# Design review: a minibinder against a GYD domain-containing protein

The target was a GYD domain-containing protein.

Target sequence: MPVFVMLTTLTDEGAKTLKNKPARIKEVDREVMDKFGVKIIAQYAVMGPYDFVNILEALDNDTIVKMAIELNSRGTIRTLTMPAIEIDRLIKDLEELSK

Starting binder sequence: SNLEEKEQDAIYILYKAMRGAAEKGEKDNEEDYIKLLREAKKEVREKVGIKFDENIKERVRRIKENFIEELEEKGEEKKAKVFKKMLKKVFGV

Co-folded model of the target and the binder:
């Protein structure tokens, strides 16, 4: 199943929400699974220009686009999402090119 | 955690089966999708090792409501009725 990397930034409203209700992070994770069938493979709070990194599996690009629109429409986060290829798969594909 | 990962796997198996039933389920193939939904429920118990408890049932109810909303937005009321019937029969929701 395709892999995606989603970088998120908290808005002011999002930061207030998480300060008051940290469990909201896992609630949102369950909501995106239940609505879009998106699996959270890994999730980290990070330092720098973004606040969270999520490694996701989803059926296709359309699923991820719909999820991103839904999340951004809530006003609590902004997202940057990119398709990803697992490194062992990329290595295998490059080795086939050398044949 | 290991339990959280197993719950995700269980929910994905159920979501995938429910998506198929919502998108393709009709009056004339209803029993085929009831069978597929039951197979998914069995797989969750036997392969993933997750009991179909009130927590999982509530997740299934939420997935049902999301698909029904989508079907109704598309004007697919007959599909929505068939889908509701299938899910009540298999999951009690």
């Amino acid at each position: 199943m395709p892999v995606f990397v989603m970088l998120t930034t908290l808005t002011d409203e999002g930061a207030k929400t998480l300060k008051n209700k940290p469990a909201r992070i896992k609630e949102v994770d369950r909501e995106v699974m239940d609505k879009f069938g998106v699996k959270i493979i890994a999730q980290y709070a990070v330092m720098g220009p973004y606040d969270f990194v999520n490694i996701l599996e989803a059926l296709d690009n359309d699923t991820i686009v719909k999820m991103a629109i839904e999340l951004n429409s809530r006003g609590t986060i902004r997202t940057l999402t990119m398709p990803a290829i697992e490194i062992d798969r990329l290595i295998k594909d490059l080795e086939e090119l050398s044949k | 955690s290991n339990l959280e990962e197993k719950e995700q796997d269980a929910i994905y198996i159920l979501y995938k089966a429910m998506r198929g039933a919502a998108e393709k389920g009709e009056k004339d193939n209803e029993e085929d999708y009831i069978k597929l939904l039951r197979e998914a429920k069995k797989e969750v118990r036997e392969k993933v090792g997750i009991k179909f408890d009130e927590n999982i049932k509530e997740r299934v109810r939420r997935i049902k409501e999301n698909f029904i909303e989508e079907l109704e937005e598309k004007g697919e009321e007959k599909k929505a009725k068939v889908f509701k019937k299938m899910l009540k029969k298999v999951f009690g929701v």

All structures and binding effects described here were computed, and none were measured.

## Glu4Gln and Asn66Gly

The first candidate changed two binder residues. Glu4, in helix 1, formed a salt bridge with target Lys26, while Asn66, in helix 3, hydrogen-bonded to the backbone of target Asp34 and lay against Lys35.

With Glu4Gln and Asn66Gly, the binder was predicted to hold the target far less firmly. No reliable bound structure emerged, and the two effects could not be separated. The starting design remained the running best.

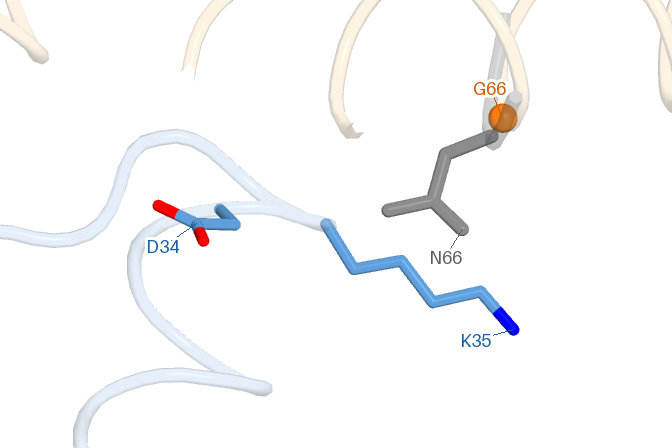
Asn66Gly beside target Asp34 and Lys35, with the old side chain gray, the new one orange and target residues blue. Here and below, any dashes link polar atoms that lie close in one sampled model; only those that persist from model to model count as bonds in the text.

## Ile11Leu

Binder Ile11, in helix 1, rested against target Met33. The Ile11Leu variant's predicted affinity, compared with that of the running best, was higher, and the mutation was carried forward.

Leucine kept the Met33 contact, and binder Tyr15 and Lys16 gained contact with target Leu59. Leucine branches farther from the backbone and generally suits helices better, which may have let helix 1 settle more comfortably against the target.

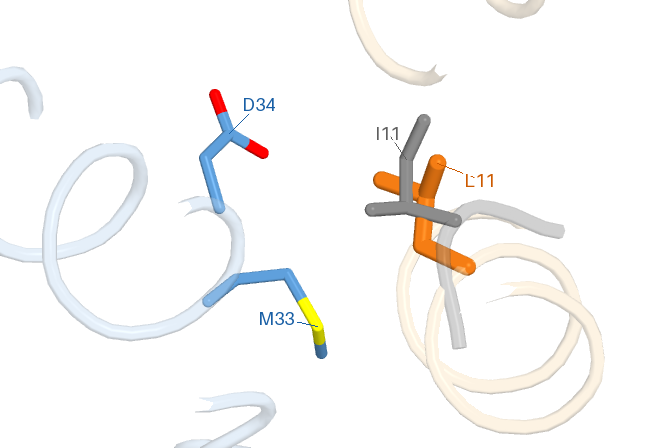
Ile11Leu with target Met33 and Asp34.

## Tyr15Asp

Binder Tyr15, in helix 1, hydrogen-bonded to the backbone of target Phe36 and packed against Phe36, Gly37 and Leu59. The bottom line on Tyr15Asp was much poorer predicted binding, and it was dropped.

The candidate could not be placed on the target with confidence. A short, charged aspartate probably could neither cover the surface beneath the ring nor reach the backbone partner.

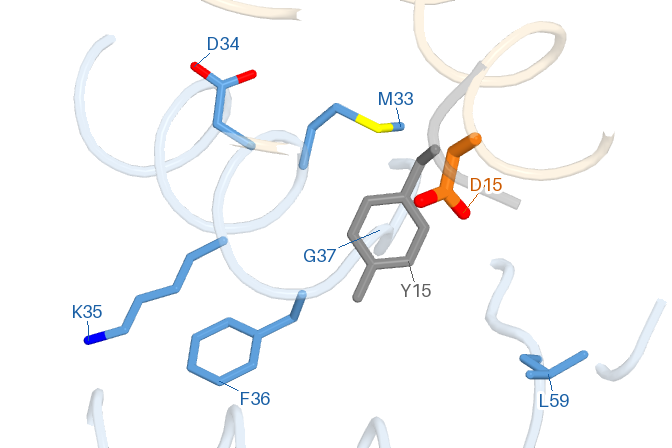
Tyr15Asp with target Met33 through Gly37 and Leu59.

## Tyr15Ala

Tyr15Ala cut the same binder residue back to a methyl group, removing the ring that met target Phe36, Gly37 and Leu59. What it produced was far weaker modelled binding, so tyrosine stayed.

Again there was no dependable bound arrangement. Alanine is uncharged and favors helices, so losing the tyrosine side chain seemed enough to explain both results, without invoking aspartate's charge.

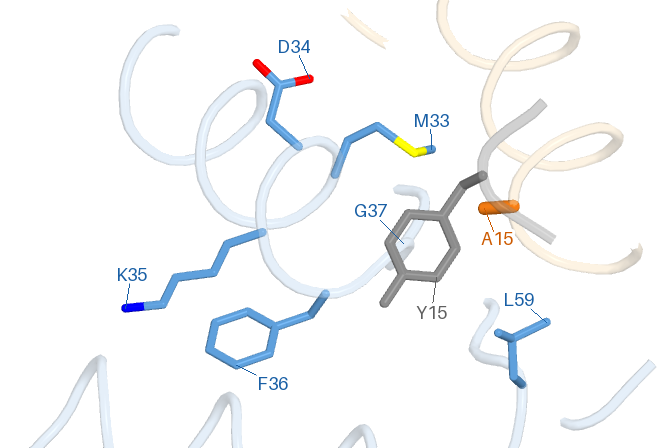
Tyr15Ala with target Met33 through Gly37 and Leu59.

## Glu70Asp

Binder Glu70, in helix 3, only grazed target Lys66. Engineered into the running best, Glu70Asp roughly preserved predicted binding and was not adopted.

Aspartate made no lasting target contact, and binder Arg59 came near the similarly charged target Arg30. Position 70 was probably too peripheral for the shortening to matter.

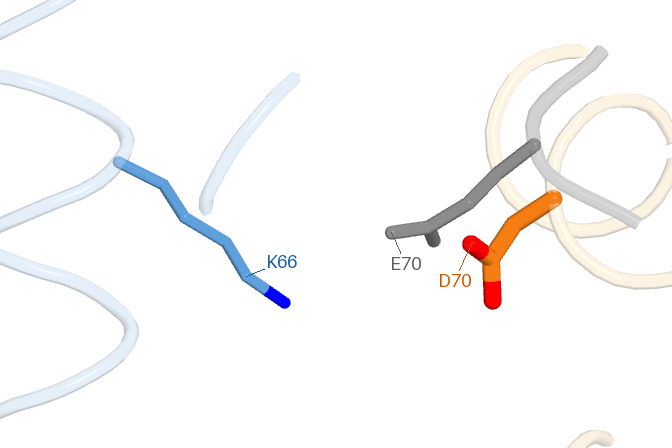
Glu70Asp with target Lys66.

## Glu4Asp and Tyr15Glu

This candidate shortened binder Glu4, the partner of target Lys26, and replaced the Tyr15 ring that covered target Phe36, Gly37 and Leu59. When the binder underwent Glu4Asp and Tyr15Glu, its complex was expected to form much less readily, and neither was kept.

No trustworthy complex was obtained. Given the earlier substitutions at position 15, losing tyrosine was a plausible cause, though this pair did not isolate it.

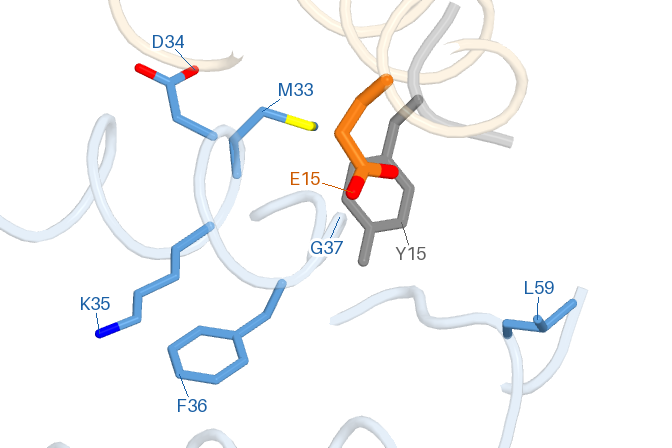
Tyr15Glu with target Met33 through Gly37 and Leu59.

## Arg19Gln

Binder Arg19, in helix 1, lay against target Leu59, formed a salt bridge with Asp60 and hydrogen-bonded to Thr63. With Arg19Gln, the binder was predicted to hold the target about as firmly, and the running best stood.

Glutamine merely brushed Leu59, and binder Tyr15 and Lys16 lost contact with that residue. Arginine's polar interactions apparently added little, perhaps because water competes well for such partners.

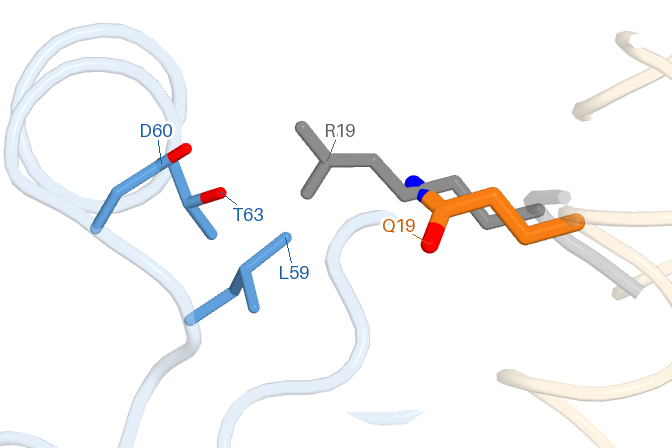
Arg19Gln with target Leu59, Asp60 and Thr63.

## Glu4Asn

Glu4Asn put a shorter, neutral amide in place of the binder carboxylate that paired with target Lys26. The variant's computed affinity was lower than that of the running best, so it was set aside.

Asn4 found no stable partner, and binder Gln8 stopped packing against target Ile40. Removing a negative charge near target Lys26 and Arg30 may have loosened this end of helix 1.

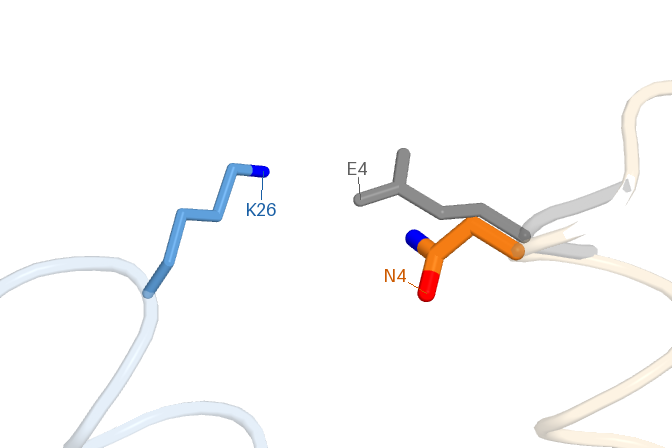
Glu4Asn with target Lys26.

## Gln8Tyr

Binder Gln8, in helix 1, sat against the target strand residues Lys39 and Ile40 and hydrogen-bonded to the Ile40 backbone. For Gln8Tyr, the bottom line was far poorer predicted binding, and glutamine was retained.

Tyrosine touched target Met33, Lys39 and Ile40 but lacked the backbone hydrogen bond, and binder Tyr15 lost contact with target Leu59. Packing by a ring apparently could not replace an amide matched to the strand's backbone.

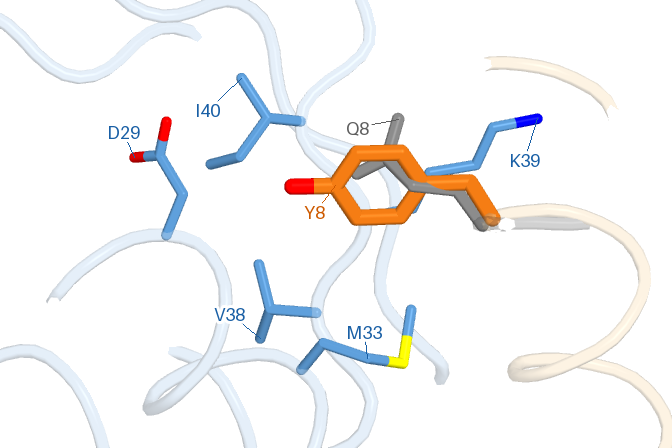
Gln8Tyr with target Asp29, Met33, Val38, Lys39 and Ile40.

## Gln8Phe

Gln8Phe exchanged the same binder amide, bonded to the backbone of target Ile40, for a wholly nonpolar ring. What this produced was much weaker computed binding, and it was discarded.

Phenylalanine met target Asp29 and Met33 instead of the strand, and binder Tyr15 again lost target Leu59. Both aromatic results suggested a need for the backbone hydrogen bond, a slimmer side chain, or both.

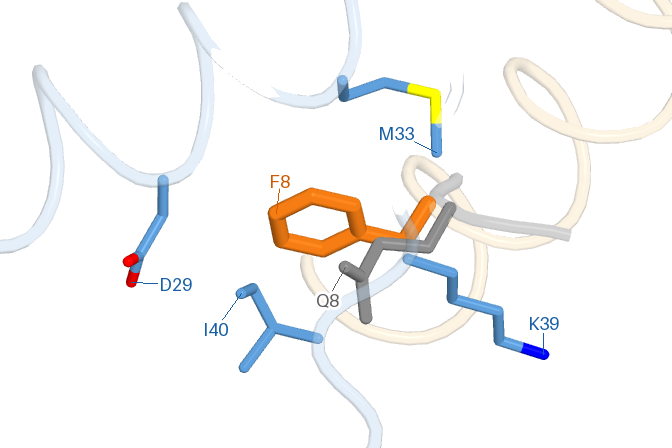
Gln8Phe with target Asp29, Met33, Lys39 and Ile40.

## Asn66Glu

Binder Asn66 hydrogen-bonded to the backbone of target Asp34 and touched Lys35. Introduced into the running best, Asn66Glu loosened predicted binding and was not kept.

Glutamate still lay against Lys35, but the hydrogen bond was gone. A likely reason was that an amide can donate a hydrogen to a backbone carbonyl, whereas a carboxylate cannot.

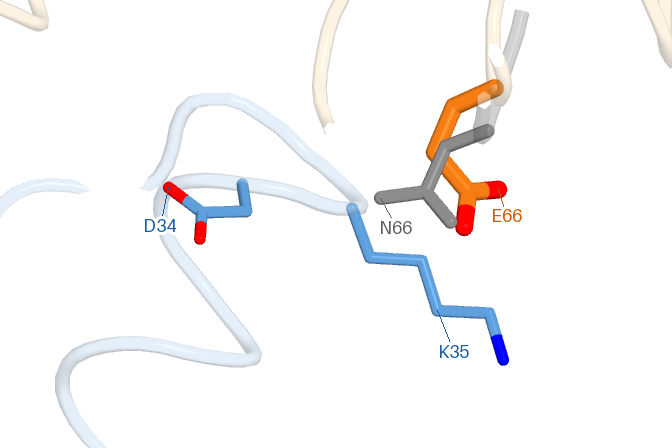
Asn66Glu with target Asp34 and Lys35.

## Asp9Asn

Binder Asp9, in helix 1, formed a salt bridge with target Lys39. After Asp9Asn, the complex was expected to form about as readily, leaving the running best unchanged.

Asparagine hydrogen-bonded to the same lysine. A neutral polar partner of similar size therefore seemed sufficient here.

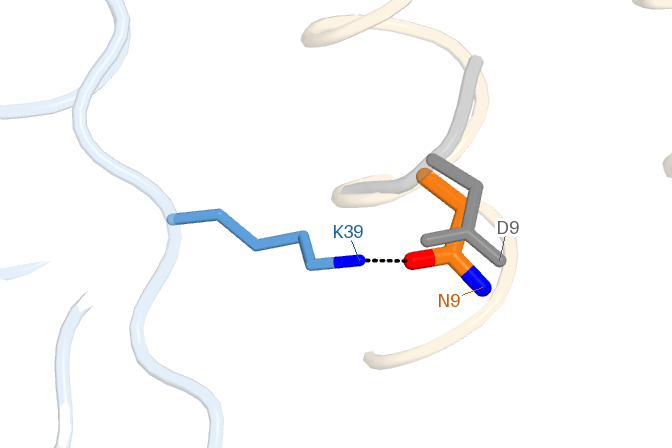
Asp9Asn with target Lys39.

## Glu4Ser and Tyr12Val

In binder helix 1, Glu4 paired with target Lys26, and Tyr12 rested on target Met1, Gly37 and Leu59. With Glu4Ser and Tyr12Val, the binder was predicted to hold the target far less firmly, and the pair was dropped.

The candidate had no convincing placement on the target. Serine removed a charge, and valine was probably too small to span the surface under the ring, but each mutation's share was unknown.

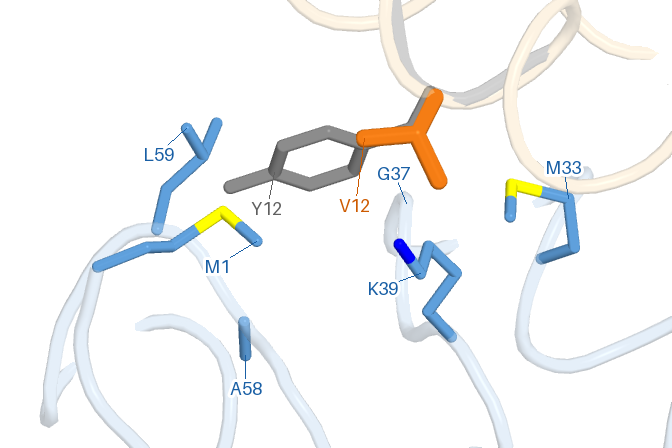
Tyr12Val, laid onto the earlier design's pose, with target Met1, Met33, Gly37, Lys39, Ala58 and Leu59.

## Tyr12Phe

Tyr12Phe removed only the hydroxyl from the binder ring that met target Met1, Gly37 and Leu59. The variant's modelled affinity was higher than that of the running best, which it replaced.

Phenylalanine kept those contacts and also packed against target Lys39. This largely nonpolar patch may have preferred a ring with no hydroxyl to pull away from water.

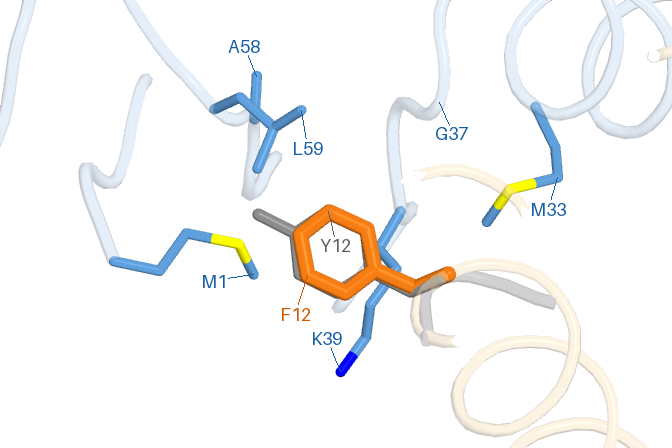
Tyr12Phe with target Met1, Met33, Gly37, Lys39, Ala58 and Leu59.

## Lys16Gln and Asn66Arg

Binder Lys16, in helix 1, touched target Leu59, while binder Asn66 engaged the target's Asp34 backbone and Lys35. The bottom line on Lys16Gln with Asn66Arg was poorer predicted binding, and neither went forward.

Gln16 touched target Met1, and Arg66 packed against Lys35 and hydrogen-bonded to its backbone. Binder Glu4 switched from target Lys26 to Arg30. Binder Phe12 gained target Met33 and Glu57, but both it and Tyr15 lost Leu59. The changes suggested a less favorable seating of the binder, attributable to neither mutation alone.

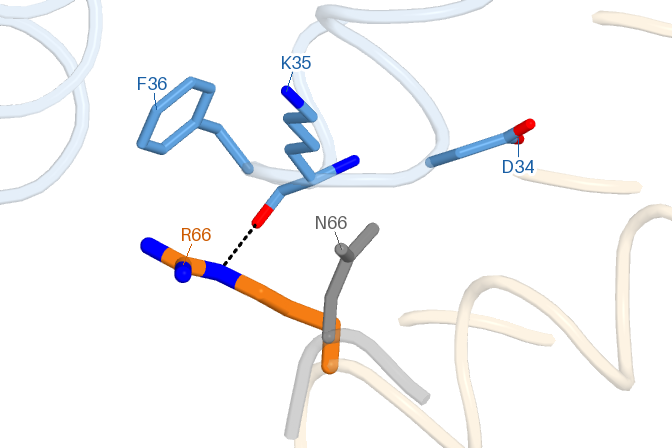
Asn66Arg with target Asp34, Lys35 and Phe36.

## Leu3Glu and Arg19Lys

Binder Leu3, early in helix 1, had no consistent target contact, whereas Arg19 engaged target Leu59, Asp60 and Thr63. What Leu3Glu and Arg19Lys together produced was tighter predicted binding, and both were carried forward.

Glu3 likewise had no regular partner. Lys19 kept only the Leu59 contact, which binder Tyr15 lost, so the contacts did not explain the gain. Glutamate might have stabilized the start of the helix, but neither mutation was tested alone.

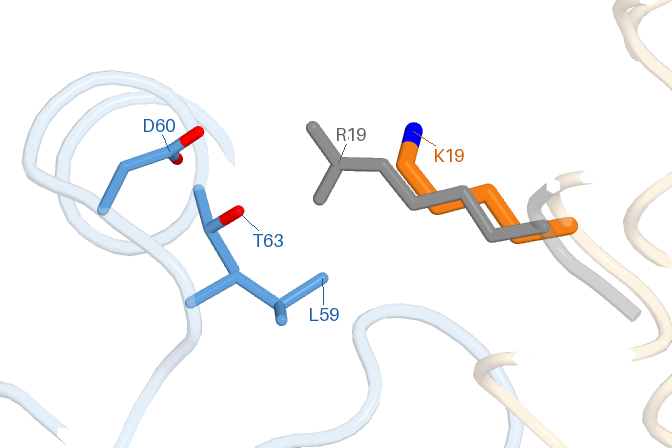
Arg19Lys with target Leu59, Asp60 and Thr63.

## Lys19Phe

Binder Lys19 lay against target Leu59. Built into the running best, Lys19Phe loosened modelled binding, so lysine stayed.

The new ring also touched Leu59, but binder Phe12 lost that residue and picked up target Met33, Gly37 and Glu57. A rigid ring at position 19 may have disturbed how Phe12 sat.

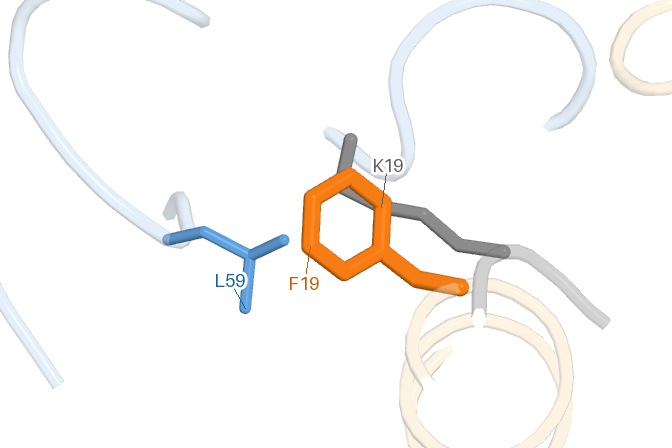
Lys19Phe with target Leu59.

## Glu4Asp

Glu4Asp, now on its own, shortened the binder side chain that formed a salt bridge with target Lys26. With this mutation, the complex was expected to form about as readily, and the running best was retained.

Aspartate made no persistent target contact, so the direct salt bridge appeared dispensable. The contrast with asparagine pointed to the negative charge itself, although that mutation was tried on an earlier design.

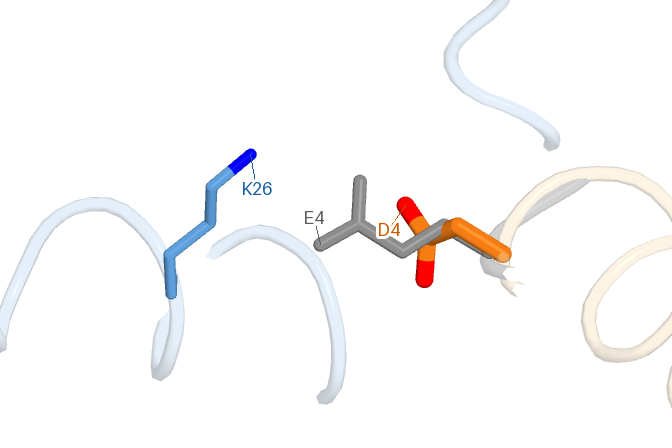
Glu4Asp with target Lys26.

## The design with Leu3Glu, Ile11Leu, Tyr12Phe and Arg19Lys

The best design overall carried these four mutations. It was predicted to bind far better than the starting design, and its interface was modelled with confidence.

Final binder sequence: SNEEEKEQDALFILYKAMKGAAEKGEKDNEEDYIKLLREAKKEVREKVGIKFDENIKERVRRIKENFIEELEEKGEEKKAKVFKKMLKKVFGV

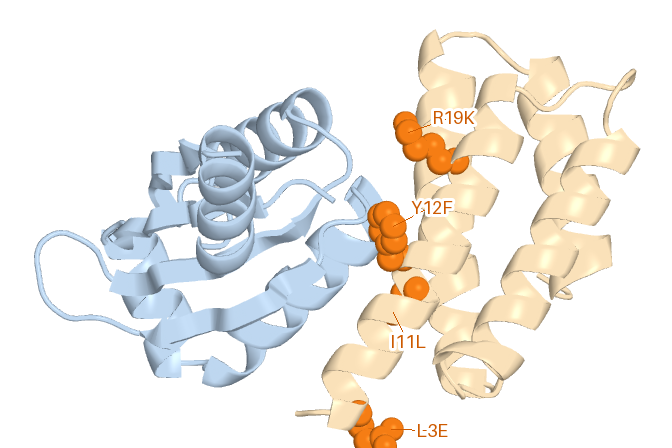
The final complex, with the target pale blue, the binder pale orange and the side chains that differ from the start as orange spheres.

## What the predictions favored

Binder helix 1 carried much of the interface. The predictions favored glutamine at position 8 to hydrogen-bond to the backbone of target Ile40, and tyrosine at 15 to cover target Phe36 and Gly37 and bond to the Phe36 backbone. Between them, they favored nonpolar side chains: leucine at 11 against target Met33, and phenylalanine at 12 against target Met1, Lys39 and Leu59.

The flanking binder positions were more tolerant. Either acidic residue served at 4, near target Lys26, and aspartate or asparagine served at 9, opposite target Lys39. Position 19 accepted flexible polar side chains, with lysine favored in combination with Glu3.

In binder helix 3, the predictions favored asparagine at 66, bonded to the backbone of target Asp34. Binder Arg59, Arg62 and Ile63 also gathered around Asp34, with Arg59 forming a salt bridge, but none of them was varied.

The changes to avoid, by these predictions, were aromatic rings at binder position 8, small or acidic residues at 15, loss of the negative charge at 4, phenylalanine at 19 and glutamate at 66.